Designing a minibinder for a Nocardia DUF4254 protein

How can a small protein hold on to a surface that mixes oily, polar and charged side chains? This largely helical site on a DUF4254 domain-containing protein from Nocardia poses that problem. Covering nonpolar groups is generally favorable, but polar groups stripped of water need new partners.

Target sequence: MSWADFHARTDILHTVLDRVARSRLPLNPADPTLFEGLPELERLFGGVDGVLLALRARWQNHLDVKLEHALAQGKSVPQVVHELTAEQPALRAILDAFDTDRLYYRRPRARALAG

Starting binder, 94 residues: DDLLDYYMDRFETELEHALEAARRSDDPDAAVREIMQSPGIRRVWRKMLRLLAEMARRGDEDARDALRRLPPDEPFEVSDVLAIEREFRRPRRR

The structures and binding effects described here, however plausible, are computed rather than measured. Each step changes the working design, the best binder so far, beginning with one that cannot be placed reliably on the target. Target residues are labelled as such, and all others belong to the binder.

1. Which binds more tightly, the D5S+L52Y variant or the starting design? The starting design is predicted to, so it stays. The changes remove a charge from helix 1 and put a larger, aromatic side chain in helix 3. Neither design has a dependable placement, so contacts cannot explain the result.

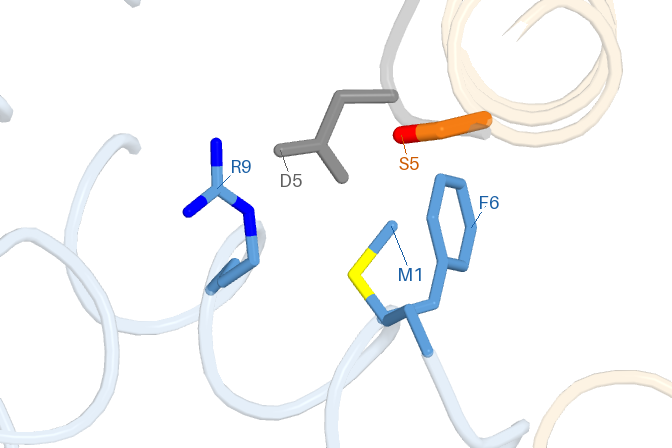
D5S near target M1, F6 and R9, with the old side chain gray, the new one orange and target residues blue. Throughout, dashed lines are the polar contacts of just the one model drawn; only those that persist from model to model count as bonds in the text.

2. What does R10V+A63N+A66K do to affinity? Predicted affinity decreases, and the changes are dropped. Helix 1 loses a positive charge, while two alanines in helix 4 become larger and polar. The binder's position remains too uncertain to show why.

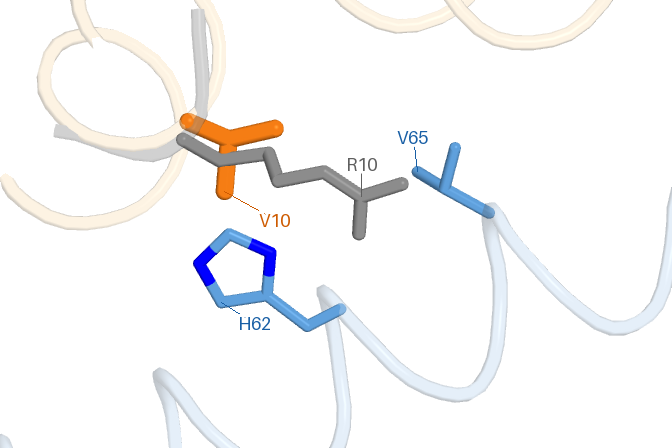
R10V near target H62 and V65, with the old binder laid onto the new pose.

3. Does the H17Y+L51F variant lose affinity? No, it makes a large predicted gain and becomes the working design. The binder now takes a defined position, with Y17 in helix 1 against target H69, while F51 in helix 3 has no lasting target contact. Packing between tyrosine and histidine rings may help, or F51 may steady the fold; this step cannot separate them.

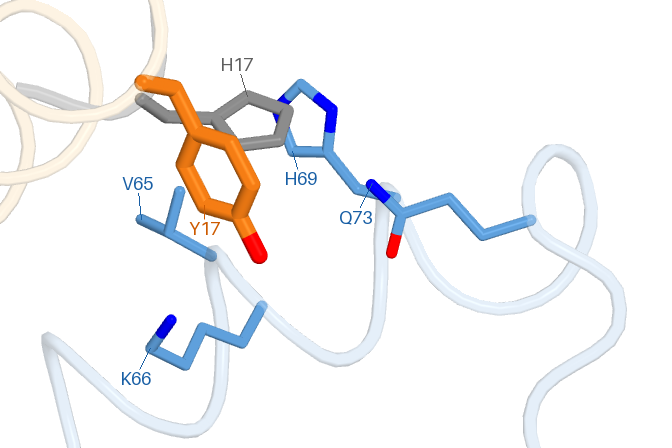
H17Y with target V65, K66, H69 and Q73.

4. With D2E+D5A, is binding tightened or loosened? Seemingly neither, by the prediction, so the working design stays. Loop residue 2 trades a salt bridge with target R111 for one with target R107. In helix 1, A5 gives up the bridge to target R9 and only grazes target M1 and R9, suggesting that this bridge is dispensable here.

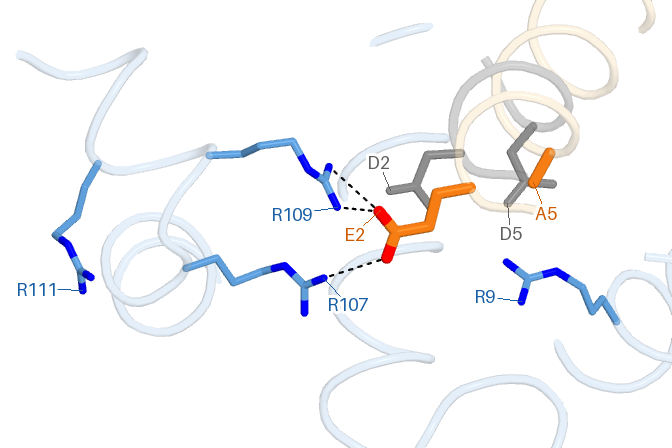
D2E+D5A with target R9, R107, R109 and R111.

5. Can you order D5A+M55Q without worrying about losing binding? Binding is expected to hold steady, though with no gain the pair is not kept. The bridge to target R9 goes again, and Q55 in helix 3 only brushes target S2 and W3, where methionine packs. A5 now rests on target M1 and F51 on target M1, S2 and W3, perhaps compensating.

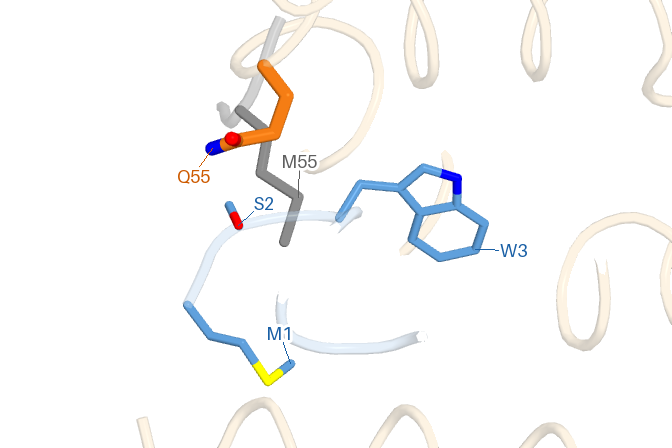
M55Q with target M1, S2 and W3.

6. Which binds more tightly, Y6M+D60E or the working design? The prediction favors the working design. In helix 1, methionine loses most of tyrosine's contact with target N61. Loop residue E60 keeps the hydrogen bond to the backbone of target W3 and reaches target S2. However, the binder shifts, and packing of D9 on target N61 and D62 on target W3 is lost, which may explain the drop.

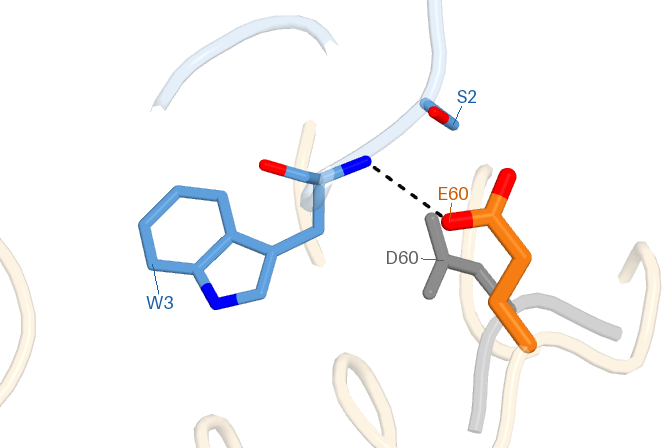
D60E with target S2 and W3.

7. How does A63S+F88K affect affinity? Predicted affinity falls sharply, and the pair is discarded. Beforehand, F88 in helix 5 lies against target W3 and A63 in helix 4 just reaches it; afterward, the binder has no reliable placement. A hydroxyl and a charged amine probably make poor surroundings for that large aromatic ring.

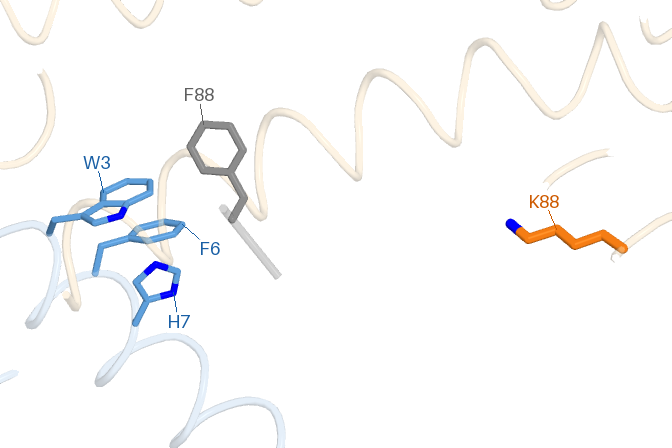
F88K near target W3, F6 and H7, with the variant laid onto the earlier design's pose.

8. Does R10F+E12Y+Y17H lose affinity? Yes, the predicted loss is large, and the working design stands. In its helix 1, R10 touches target V65 and pairs with target E68, E12 pairs with target R58, and Y17 meets target H69. The variant cannot be placed with confidence, plausibly because it removes both salt bridges and the tyrosine together.

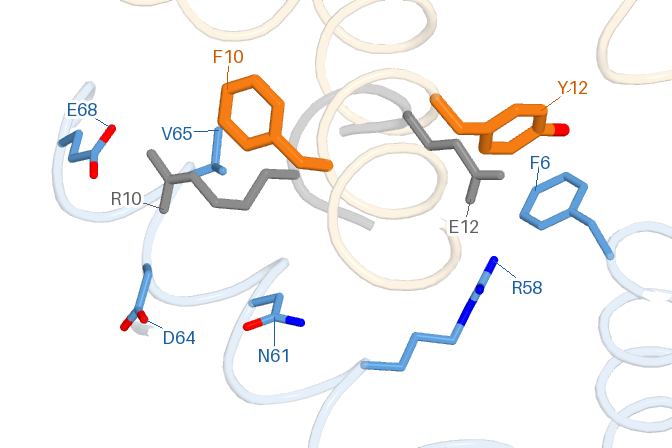
R10F+E12Y near target R58, N61, V65 and E68, with the variant laid onto the earlier design's pose.

9. With D2E+T13V+M55Q, is binding tightened or loosened? Tightened, by the look of the prediction, and all three are carried forward. In helix 1, valine replaces threonine's hydroxyl with a methyl, keeping contact with target V65 and adding target H62. E2 loses the bridge to target R111, and Q55 only skims target M1, S2 and W3. Those two changes appear in neutral pairs earlier, so V13 is the likeliest contributor, though it is not tested alone.

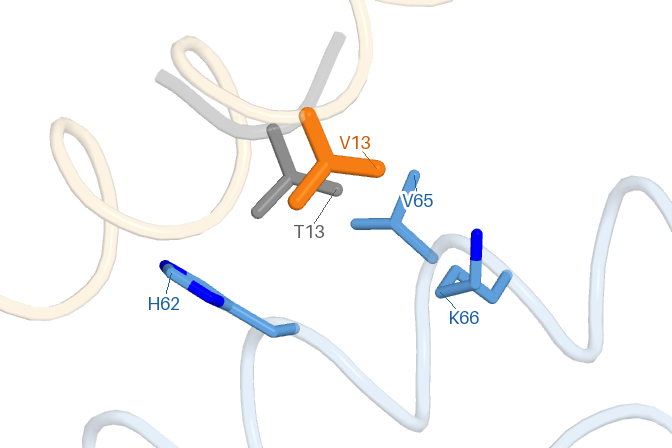
T13V with target H62, V65 and K66.

10. Can you order Y6F+D9V without risking binding? No, binding is predicted to drop, so neither helix 1 change is kept. F6 still lies against target N61, and V9 against target R58 and N61. But valine cannot make aspartate's salt bridge to that arginine or its hydrogen bond to that asparagine, a likely cost.

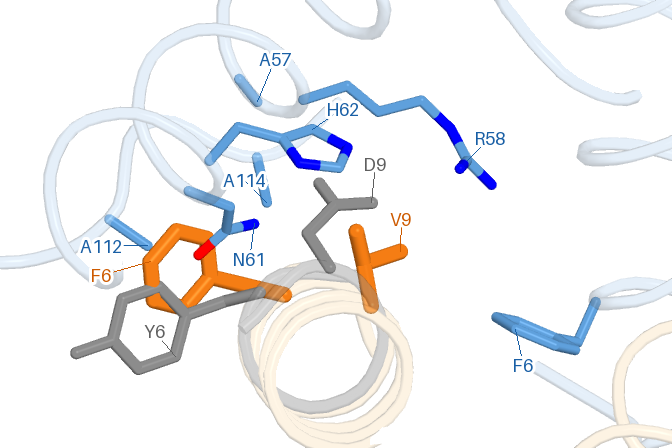
Y6F+D9V with target A57, R58, N61 and H62.

11. Which holds the target more tightly, V13I+Q55E or the working design? The working design, as modelled. I13 extends valine's contacts to target N61, and E55 turns a light touch into packing on target S2 and a hydrogen bond to the backbone of target W3. Yet D9 stops packing against target R58 and N61, perhaps crowded by the larger isoleucine.

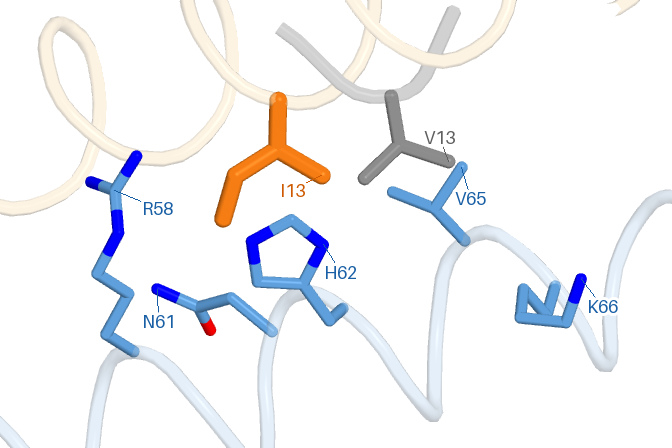
V13I with target R58, N61, H62 and V65.

12. What is the effect of L3M+R92Y on affinity? Computed affinity decreases, and both loop changes are dropped. Residue 3 makes no stable target contact either way. Y92 keeps arginine's contact with target A8, adds target A4 and H7, and hydrogen-bonds through its backbone to target D11. Meanwhile L4 leaves target M1 and D9 again loses its packing, which may outweigh those additions.

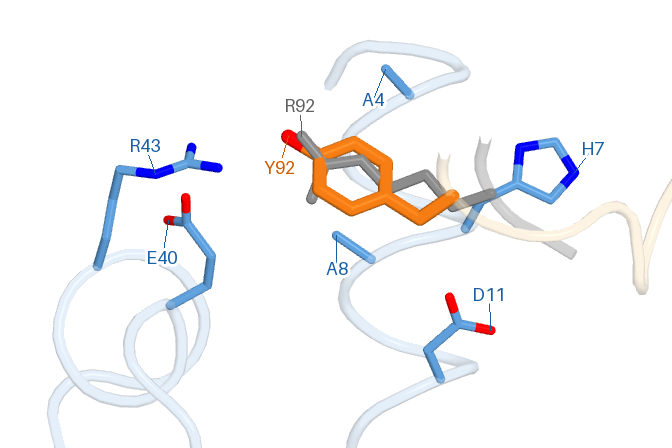
R92Y with target A4, H7, A8 and D11.

13. Does L4Y+Y6N lose affinity? Yes, in the prediction, so it is set aside. In helix 1, L4 sits against target M1 and F6, and Y6 against target N61. Neither replacement holds a contact, and the binder shifts. Leucine may fit that nonpolar patch better than the bulkier, more polar tyrosine.

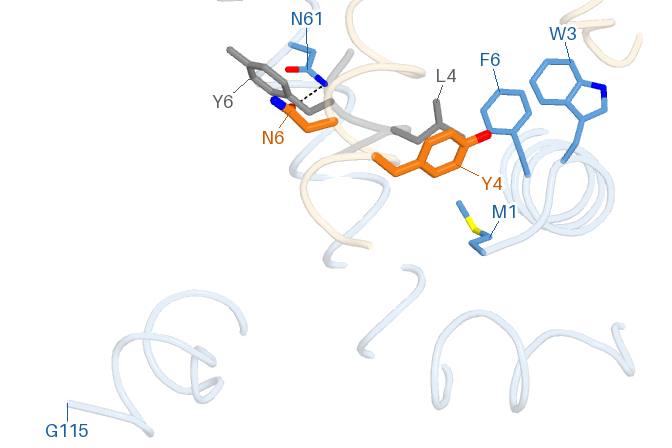
L4Y+Y6N with target M1, W3, F6 and N61.

14. With D9V+E14Y+A21E, all in helix 1, is binding tightened or loosened? Loosened, as computed, and the working design stays. Y14 keeps contact with target V65, gives up a hydrogen bond to target H69, and replaces charge repulsion with a hydrogen bond to target E68. E21, previously out of contact, grazes target Q73. V9 forfeits the polar bonds to target R58 and N61, a suspected cost shared with step 10.

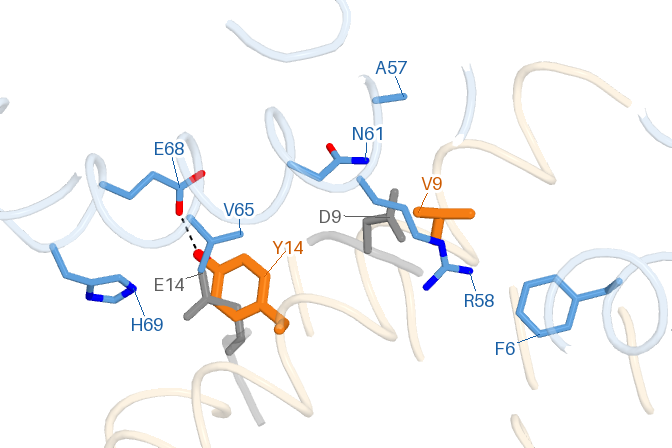
D9V+E14Y with target R58, N61, V65, E68 and H69.

15. Can you order L52E+R92A and count on keeping binding? No, binding is expected to drop steeply, and the pair is rejected. The working design rests L52 of helix 3 on target W3 and R92 on target A8, whereas the variant finds no dependable position. Burying a carboxylate against tryptophan is probably costly, although shortening residue 92 may contribute.

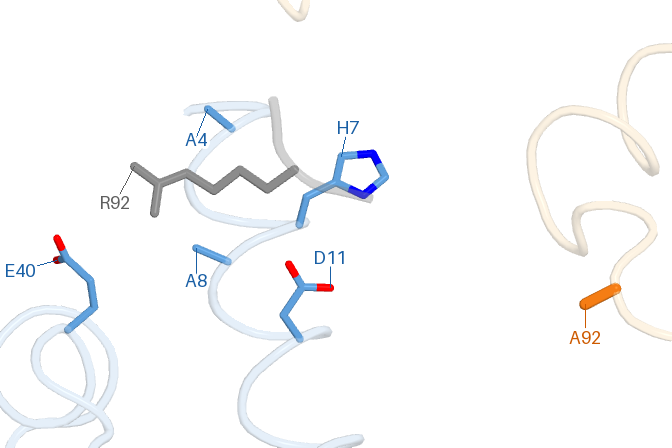
R92A near target A4, H7, A8 and D11, with the variant laid onto the earlier design's pose.

16. Which binds more tightly, Y6S+R92E or the working design? The variant is predicted to, and it takes over. Serine hydrogen-bonds to target N61 where tyrosine packs, while E92 lets go of target A8. R10 now packs against target N61, and both E12 and the backbone of D9 hydrogen-bond to target H62, though E12 loses its bridge to target R58. The small serine may let helix 1 settle closer.

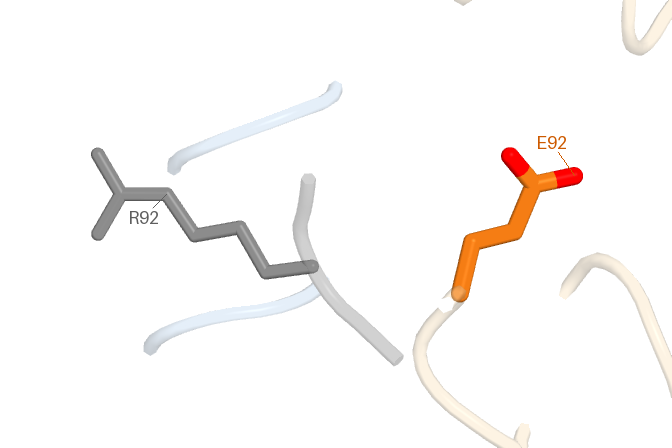
R92E, with the old binder laid onto the new pose and no target residue close enough to draw.

17. What does E14Y+L15A do to affinity? Predicted affinity increases, and both helix 1 changes are kept. Y14 retains packing on target V65 and H69, but hydrogen-bonds to target E68 instead of target H69, removing a meeting of negative charges. Residue 15 has no lasting target contact before or after. Y14 thus seems the likelier source of the gain, which suggests that its companions cause the loss in step 14.

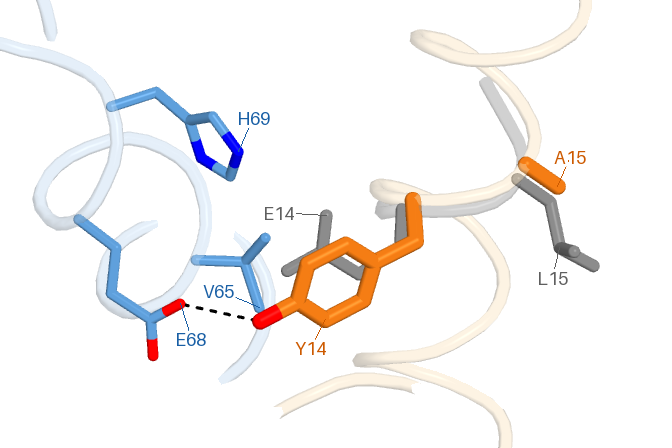
E14Y+L15A with target V65, E68 and H69.

18. Does E34R+F88L lose affinity? Yes, modelled affinity is lost, and the pair is not kept. Residue 34 in helix 2 makes no stable target contact with either charge. F88 packs against target W3 and F6, whereas leucine only brushes them and target H7. Being nonpolar may not be enough here without the ring's breadth.

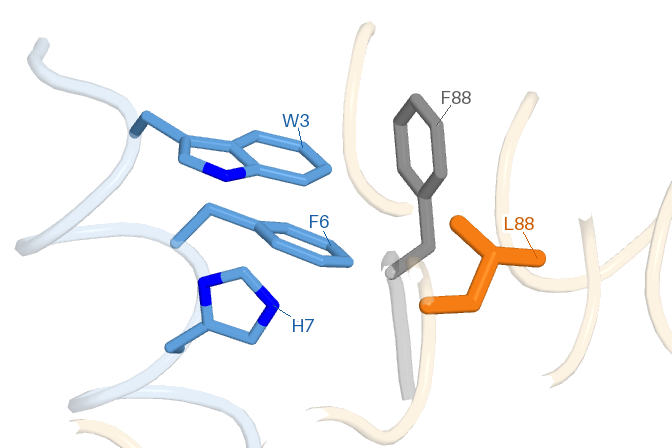
F88L with target W3, F6 and H7.

The best design overall comes from step 17 and is predicted to bind far better than the start, with a confidently modelled interface. It carries D2E+Y6S+T13V+E14Y+L15A+H17Y+L51F+M55Q+R92E.

Final sequence: DELLDSYMDRFEVYAEYALEAARRSDDPDAAVREIMQSPGIRRVWRKMLRFLAEQARRGDEDARDALRRLPPDEPFEVSDVLAIEREFRRPERR

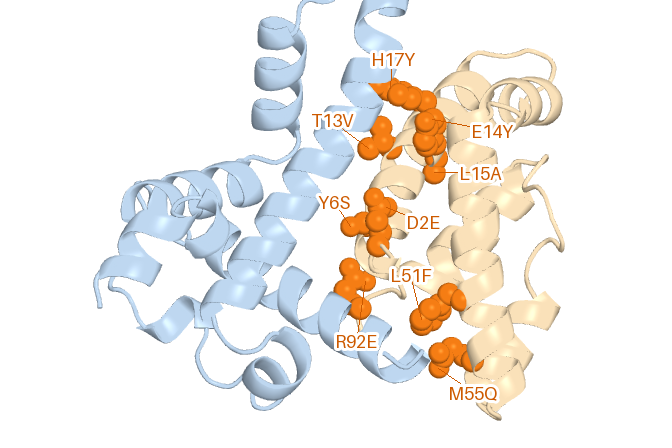
The final complex, with the target pale blue, the binder pale orange and side chains that differ from the start as orange spheres.

What does this target want from a binder? Because the changes come in groups, the preferences at single positions are inferences. The predictions favor a nonpolar enclosure for target W3 and F6, built from L4, M8, F51, L52, the small A63 and A66, and an aromatic F88.

Along helix 1, they favor matching each part of a mixed surface. That means a small hydrogen-bonding residue at 6 for target N61, aspartate at 9 for target R58 and N61, and a compact nonpolar residue at 13 for target H62 and V65. R10 and E12 supply hydrogen bonds to target N61 and H62, while tyrosines at 14 and 17 cover target H69, with Y14 also bonding to target E68.

The predictions argue against charge at 52 or 88, valine at 9, and an acidic residue at 14 facing target E68. They also disfavor adding contacts elsewhere when D9 loses its packing in exchange.